User: A lone tryptophan on this minibinder nestles among aromatic and aliphatic side chains of its target, a bacterial ketosteroid isomerase-like protein.

The target sequence is MEIERTLRELTDRQAITDLIHAYCERFDRNDPEGVAALFTPDAVIDYNPDTPNILGADMASTIAVGLRDLFAASSHHVSNVMITLEGEDEAQSLCYIDAWHRYRDGSPDGFLWGRYLNRYRRTADGWRITRLLLQGAGTIDFHRERMHGIGRA

The starting binder is MSRPSRERQILERLMRRMREKIRAAVREARASGASGEEVRALARFLIQPFEFWLGEPLRESEVL

In silico complex, binder last:
Amino acid sequence: MEIERTLRELTDRQAITDLIHAYCERFDRNDPEGVAALFTPDAVIDYNPDTPNILGADMASTIAVGLRDLFAASSHHVSNVMITLEGEDEAQSLCYIDAWHRYRDGSPDGFLWGRYLNRYRRTADGWRITRLLLQGAGTIDFHRERMHGIGRA
Amino acid sequence: MSRPSRERQILERLMRRMREKIRAAVREARASGASGEEVRALARFLIQPFEFWLGEPLRESEVL
């Protein structure tokens, strides 16, 4: 019983970590459908304080537009992954994100240092992201002026 | 008037390009016989992804 619970919790932590890594890899590989598959259709993606959130169901088309019209290349790297299991079927995480973007219009390459605050649920098909919040710590030449802050003064 | 930040300058350049793309799509739809209601619906649909990526509101009036 204790060994089985420990193995389940370790496996759950690995599965959630795999979602976070897949988000970065699939986005950078230009796989909008593959990114969308990591989310529930009703997931809430909250990137910005001043514009509407999008839903998981809209992720594939939204990413496809970004890759077509805005981004020529990107590299997303996550670290400092902290996962909290909330019972057997829910979880949340915090991780840091370093993101580089090259723009199609010839603007200077953009950089973001930020965090993802995510929520997750176990579904019949495995763990999925149900909420993603992007916070910005700092930027250089990035395509957003306003972002959710990380709480520093 | 103060000078815009470097981020503001980059954002404004990207927004101008995106508005131009949406305006072109609106012009194409009108030329193909789309109604005023259909054109406004197209504009709202095309605005949403760019608002998400750029984090700035885009008004229909700017692209119609």

How do they fit together?

Expert: The binder's Trp53, on its second helix, lies against target Phe27, Tyr47, Ile63, Leu70 and Phe71, while its first helix runs along the target loops bearing Asp105 and His143. All structures here are computed, and the effect of each change is inferred from those models rather than measured.

User: True or false: changing the binder's Leu54 to Tyr would favor binding relative to the starting design.

Expert: False; it is predicted to disfavor binding strongly. Leu54 ends the second helix and rests on target His143. With tyrosine, the model cannot place the binder reliably, perhaps because a long, rigid ring does not fit there. The starting design remains the running best.

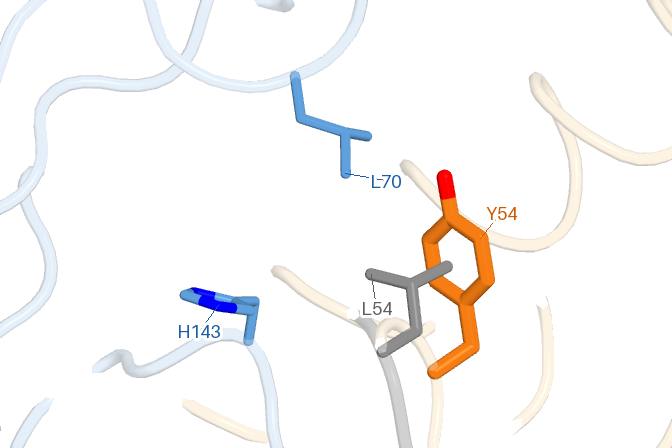
Leu54 to Tyr, overlaid on the earlier pose near target Leu70 and His143, with the old side chain gray, the new one orange and target residues blue. The close-ups each come from a single predicted structure, whose polar contacts are dashed; some don't hold up in repeat predictions, and the text doesn't count them.

User: Would Arg13 to Ile, on the first helix, bind better or worse than the running best?

Expert: Neither; the prediction is about the same. Arg13 only grazes target Asp105 and Ser107, and isoleucine still grazes Asp105. Binder Leu14 loses contact with target Tyr103, at no evident cost. In this design the arginine seems to contribute little, and it stays.

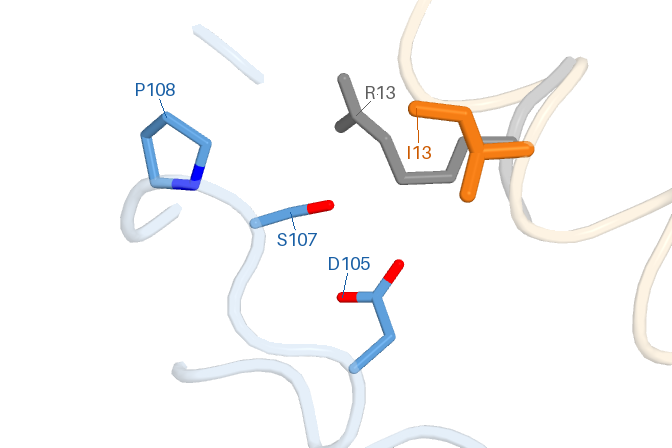
Arg13 to Ile, with target Asp105, Ser107 and Pro108.

User: Is the Gly55 to Ala candidate a poorer binder?

Expert: Yes, far poorer by prediction. Gly55, in the loop after the second helix, skims target Asn48, Asp50, Thr51 and Arg146. Adding just a methyl group leaves no dependable pose. Space may be tight, or the turn may need backbone angles that glycine adopts most easily.

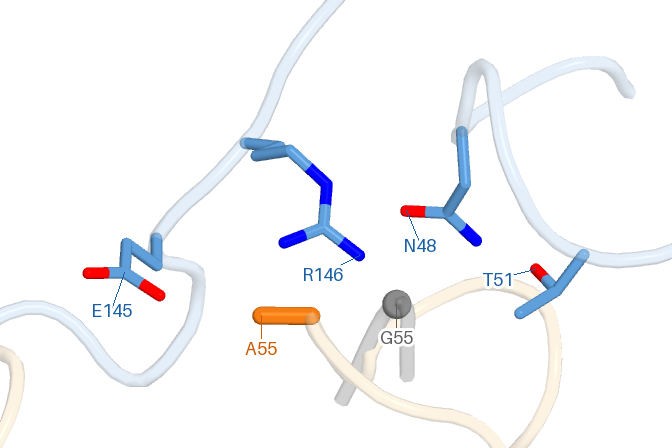
Gly55 to Ala, overlaid on the earlier pose near target Asn48, Thr51, Glu145 and Arg146.

User: True or false: Leu14 to Lys, on the first helix, would favor binding.

Expert: True; the predicted gain is large. Leucine lies against target Tyr103 and Asp105. Lysine keeps Tyr103, adds packing with Leu70 and His143, and makes a salt bridge to Asp105 and a hydrogen bond to Ser107. Its hydrocarbon stem and charged tip probably suit this partly greasy, partly polar patch, outweighing the contacts that binder Arg8 and Met18 lose with target Glu145 and Leu70. This becomes the running best.

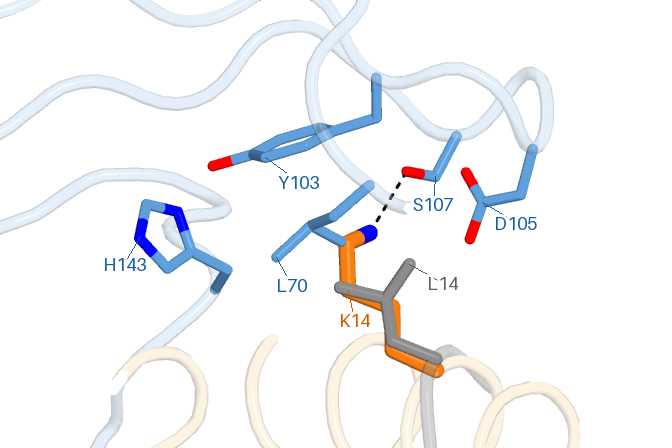
Leu14 to Lys, with target Leu70, Tyr103, Asp105, Ser107 and His143.

User: With Lys14 in place, would Glu56 to Arg bind better or worse?

Expert: Much worse, the model predicts. Glu56, in the loop after the second helix, sits near the like charge of target Glu145, and arginine turns that into a salt bridge. However, binder Glu51 and Pro57 both stop packing against target Thr51. The new charge pair may come at the cost of how the loop sits, so Glu56 stays.

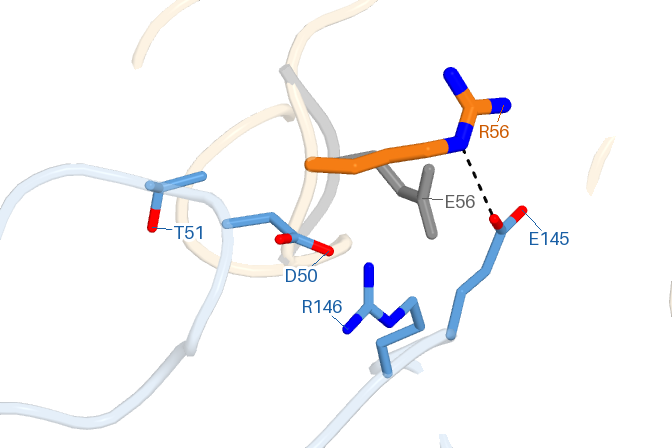
Glu56 to Arg, with target Asp50, Thr51, Glu145 and Arg146.

User: Is Phe52 to Tyr, on the second helix, a poorer binder?

Expert: Yes, it is expected to be much poorer. Phe52 fits among target Ile45, Tyr47, Ile54 and Thr62, with a backbone hydrogen bond to Asn48. The tyrosine candidate has no trustworthy placement. Its extra hydroxyl plausibly finds neither room nor a partner in this largely nonpolar pocket.

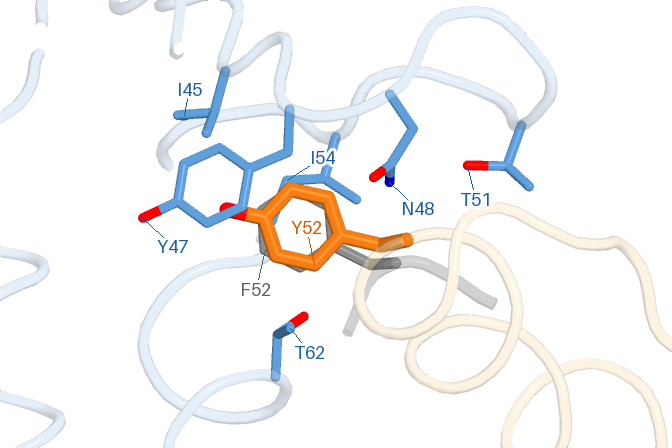
Phe52 to Tyr, overlaid on the earlier pose near target Ile45, Tyr47, Asn48, Thr51, Ile54 and Thr62.

User: True or false: Glu56 to Thr would favor binding.

Expert: False; predicted binding is essentially unaffected. Threonine removes the like charge beside target Glu145 and just brushes Thr51. That suggests the repulsion costs little, and that arginine's trouble comes from its own size or charge rather than from losing glutamate. The running best is unchanged.

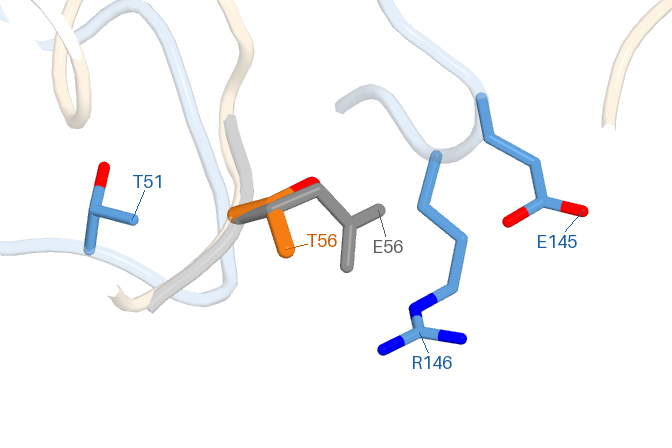
Glu56 to Thr, with target Thr51, Glu145 and Arg146.

User: Would Gln48 to Phe, on the second helix, bind better or worse?

Expert: Far worse, as modelled. Gln48 leans on target Ile54, which might seem to invite a hydrophobic ring, yet phenylalanine leaves the binder without a credible pose. With target Asp58 nearby, the polar amide may suit this spot better.

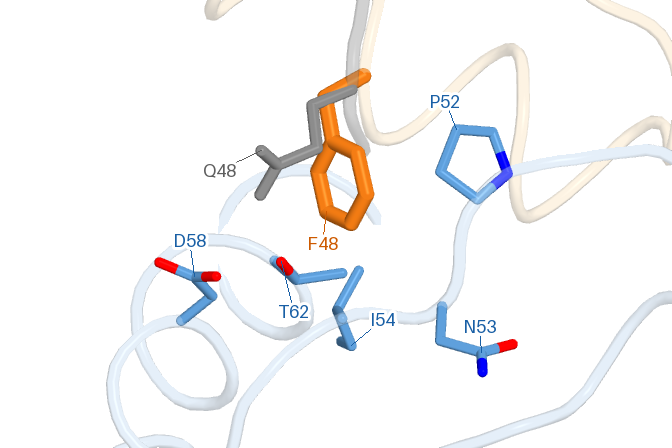
Gln48 to Phe, overlaid on the earlier pose near target Pro52, Asn53, Ile54, Asp58 and Thr62.

User: Is Arg17 to Phe, on the first helix, a poorer binder?

Expert: No, it is predicted to be a better one. Arg17 touches target Asp105 without forming a salt bridge, whereas phenylalanine covers both Arg104 and Asp105. Binder Arg13 now packs against Asp105 and Ser107, and Lys14 trades its salt bridge with Asp105 for a backbone hydrogen bond. Binder Lys21 loses its salt bridge to target Asp69, and Phe50 its contact with Val65. Broader packing along the loop seems to outweigh these losses, and Phe17 joins Lys14 in the running best.

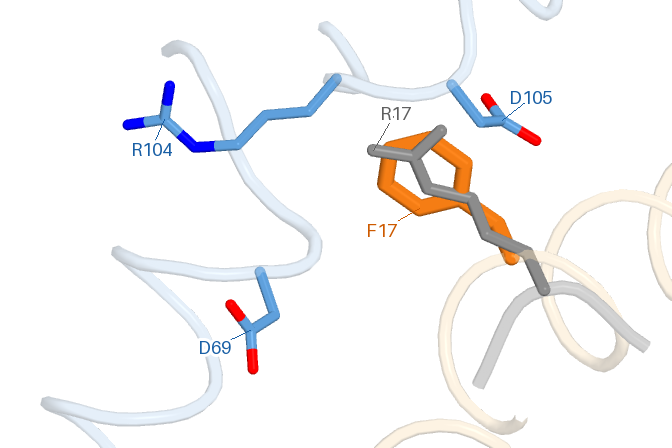
Arg17 to Phe, with target Asp69, Arg104 and Asp105.

User: True or false: Glu7 to Gln, early in the first helix, would favor binding.

Expert: False; the prediction hardly moves. Glu7 hydrogen-bonds to the backbone of target Asp141 while sitting near its negative charge. Glutamine bonds instead to the backbone of Phe142 and Arg144, and touches Glu145. Elsewhere, binder Gln48 gains a hydrogen bond to target Asp58, and Glu51 loses one to target Asn48. These exchanges appear to cancel, so Glu7 stays.

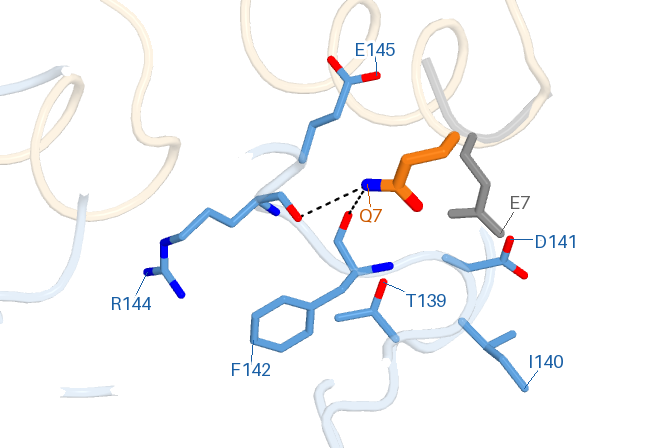
Glu7 to Gln, with the target stretch from Thr139 to Glu145.

User: Would Phe17 to Tyr bind better or worse?

Expert: Neither; computed binding is about level. Tyrosine covers target Arg104 and Asp105 just as phenylalanine does, though binder Trp53 loses contact with target Leu70. The ring seems to be what counts, with the hydroxyl tolerated here, unlike at binder position 52. Phe17 is kept.

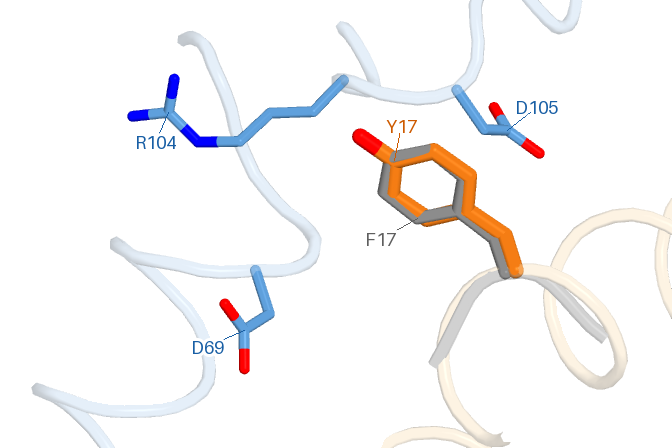
Phe17 to Tyr, with target Asp69, Arg104 and Asp105.

User: Is Glu7 to His a poorer binder?

Expert: No, it is predicted to be equivalent. Histidine gives up the hydrogen bond and like charge at target Asp141, bonds to the Phe142 backbone and rests on Glu145. This position apparently accepts several polar side chains, and the running best stands.

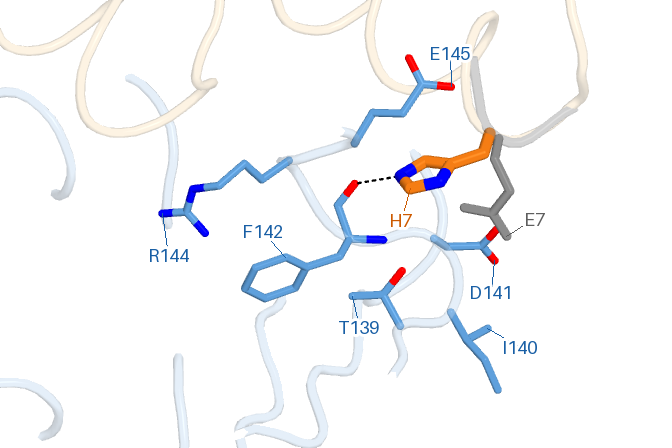
Glu7 to His, with the target stretch from Thr139 to Glu145.

User: True or false: Arg13 to Tyr would favor binding.

Expert: False; it is expected to disfavor binding sharply. In the running best, Arg13 packs against target Asp105 and Ser107, forms a salt bridge with Asp105 and hydrogen-bonds to its backbone. Tyrosine yields no reliable pose. Isoleucine is tolerated in the starting design, where this position is scarcely engaged, so the penalty could reflect either the arginine's larger role now or the ring's bulk.

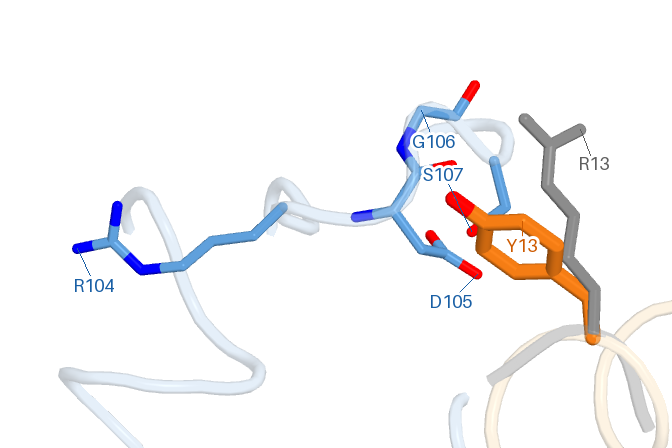
Arg13 to Tyr, overlaid on the earlier pose near target Arg104, Asp105, Gly106 and Ser107.

User: Would Glu51 to His, on the second helix, bind better or worse?

Expert: Neither; the two are predicted to bind similarly. Glu51 makes backbone hydrogen bonds to target Asn48 and Thr51 and packs against Thr51, while histidine only skims both. Binder Glu7 picks up packing with target Asp141, and Gln48 loses it with Asp58. The contacts do not explain why the lost bonds cost so little. Glu51 stays.

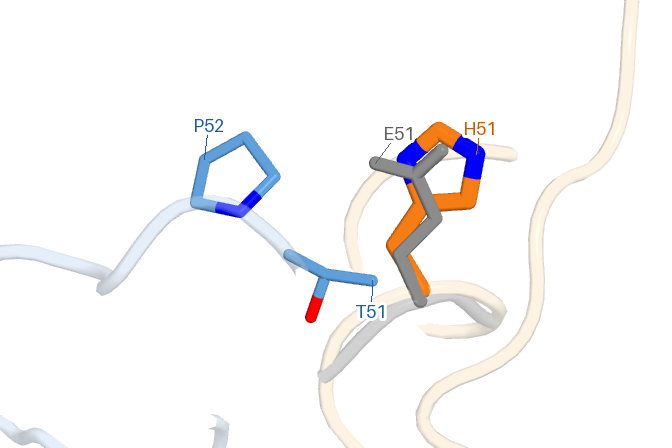
Glu51 to His, with target Thr51 and Pro52.

User: Is Pro49 to Leu, on the second helix, a poorer binder?

Expert: Yes, it is modelled as poorer. Both residues lie against target Thr62 and Val65, but the surroundings shift. Binder Leu46, Gln48 and Arg13 lose packing with target Val65, Asp58 and Ser107 respectively, while Met18 gains it with target Asp69. Proline's compact, rigid ring may hold this stretch in a shape that seats its neighbors well.

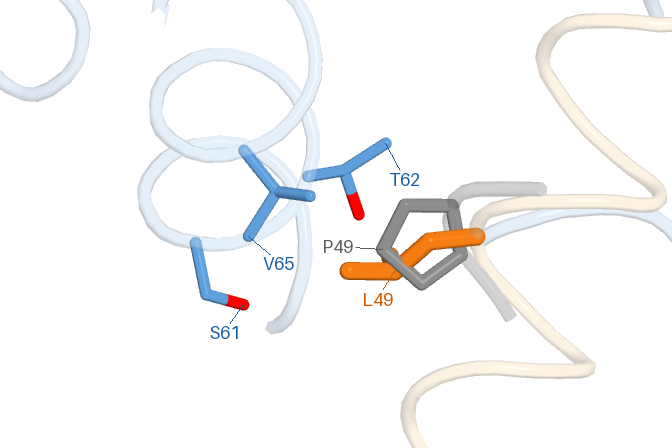
Pro49 to Leu, with target Ser61, Thr62 and Val65.

User: True or false: Leu11 to Thr, on the first helix, would favor binding.

Expert: False; a large loss is predicted. Leu11 packs against target His143 and Glu145, and threonine replaces that with hydrogen bonds to their backbone. Binder Glu7 loses its bond to target Asp141 and Ile10 leaves target Pro108, although Arg8, Met18 and Pro57 gain contacts. Polar bonds from a smaller side chain probably cannot replace leucine's nonpolar cover.

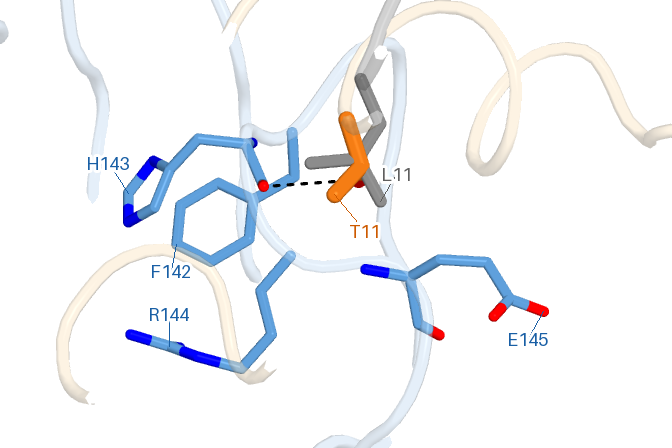
Leu11 to Thr, with target Phe142, His143, Arg144 and Glu145.

User: Would Gly55 to Leu bind better or worse?

Expert: Far worse, by prediction. The glycine lightly touches the target loops around Asn48 and Arg144, and leucine, like alanine, gives no dependable complex. A penalty for both small and large side chains suggests that this turn needs glycine itself.

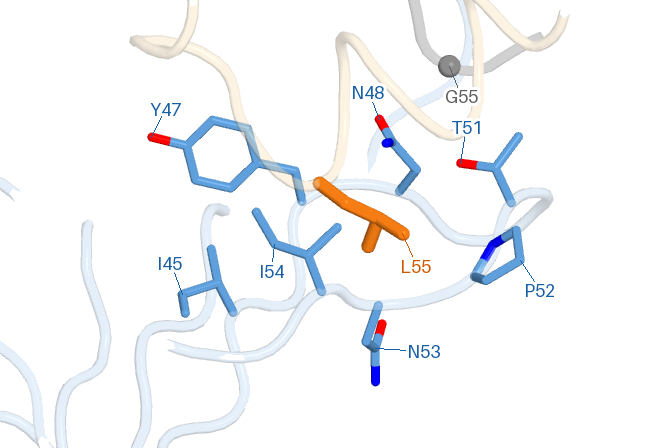
Gly55 to Leu, overlaid on the earlier pose near target Ile45, Tyr47, Asn48 and Thr51 through Ile54.

User: Is Glu51 to Leu a poorer binder?

Expert: No, it is expected to be equivalent. Leucine keeps the packing and backbone hydrogen bond with target Thr51, losing only the bond to Asn48. Together with the histidine candidate, this suggests that the acidic group is dispensable. The change is not carried forward.

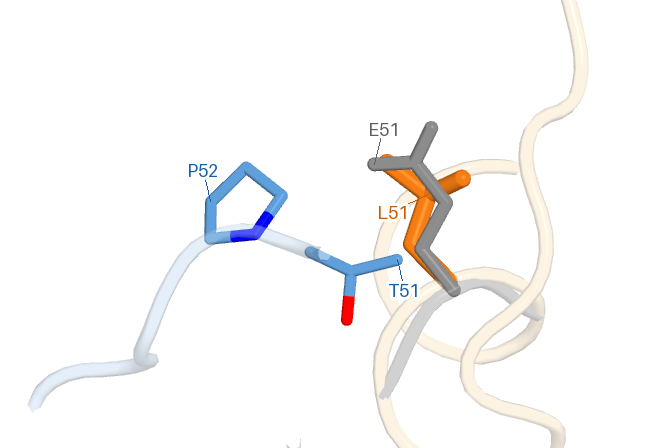
Glu51 to Leu, with target Thr51 and Pro52.

User: True or false: Gln48 to Met would favor binding.

Expert: False; it is predicted to disfavor binding heavily. Gln48 lies against target Ile54 and Asp58, and with methionine the model finds no convincing placement. Methionine is flexible and close to glutamine in size, so the loss of the polar amide explains both this and the phenylalanine outcome better than bulk does.

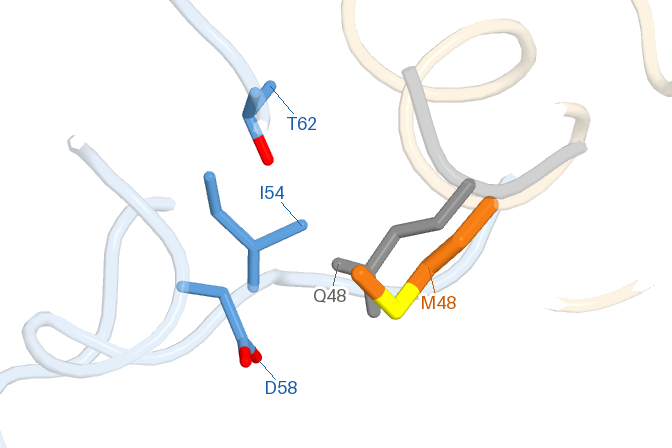
Gln48 to Met, overlaid on the earlier pose near target Ile54, Asp58 and Thr62.

User: Which design comes out best overall?

Expert: The one carrying Leu14 to Lys and Arg17 to Phe. It is predicted to bind far better than the start, with a confidently modelled interface.

Its sequence is MSRPSRERQILERKMRFMREKIRAAVREARASGASGEEVRALARFLIQPFEFWLGEPLRESEVL

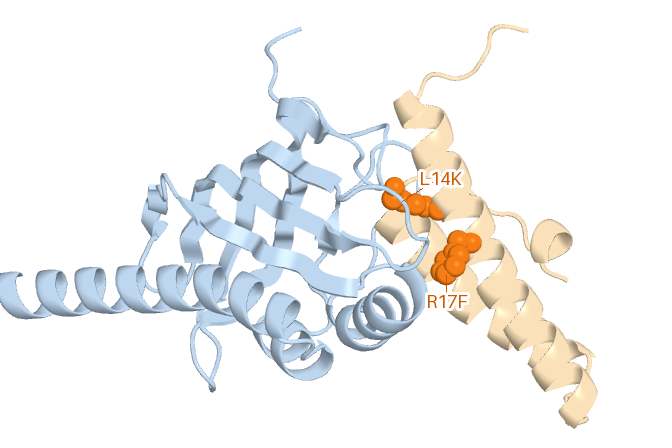
The final complex, with the target pale blue, the binder pale orange, and the changed Lys14 and Phe17 side chains as orange spheres.

User: What does this target want from a binder?

Expert: On the binder's second helix, the predictions favor Phe52 in the pocket by target Ile45 and Tyr47, Leu54 against His143, a compact Pro49 and a polar Gln48, with glycine in the turn at 55. Trp53 fills the neighboring hydrophobic pocket, though no candidate tests it.

On the first helix, they favor nonpolar Leu11 against target His143 and Glu145, Lys14 reaching from Leu70 and Tyr103 to Ser107, and an aromatic ring at 17 over Arg104 and Asp105, with Arg13 alongside. Binder positions 7 and 51 tolerate the alternatives tried.

They disfavor tyrosine at binder positions 13, 52 and 54, side chains at 55, nonpolar replacements at 48, leucine at 49, threonine at 11 and arginine at 56. An added salt bridge or hydrogen bond appears to be worth little when it disturbs the packing around it.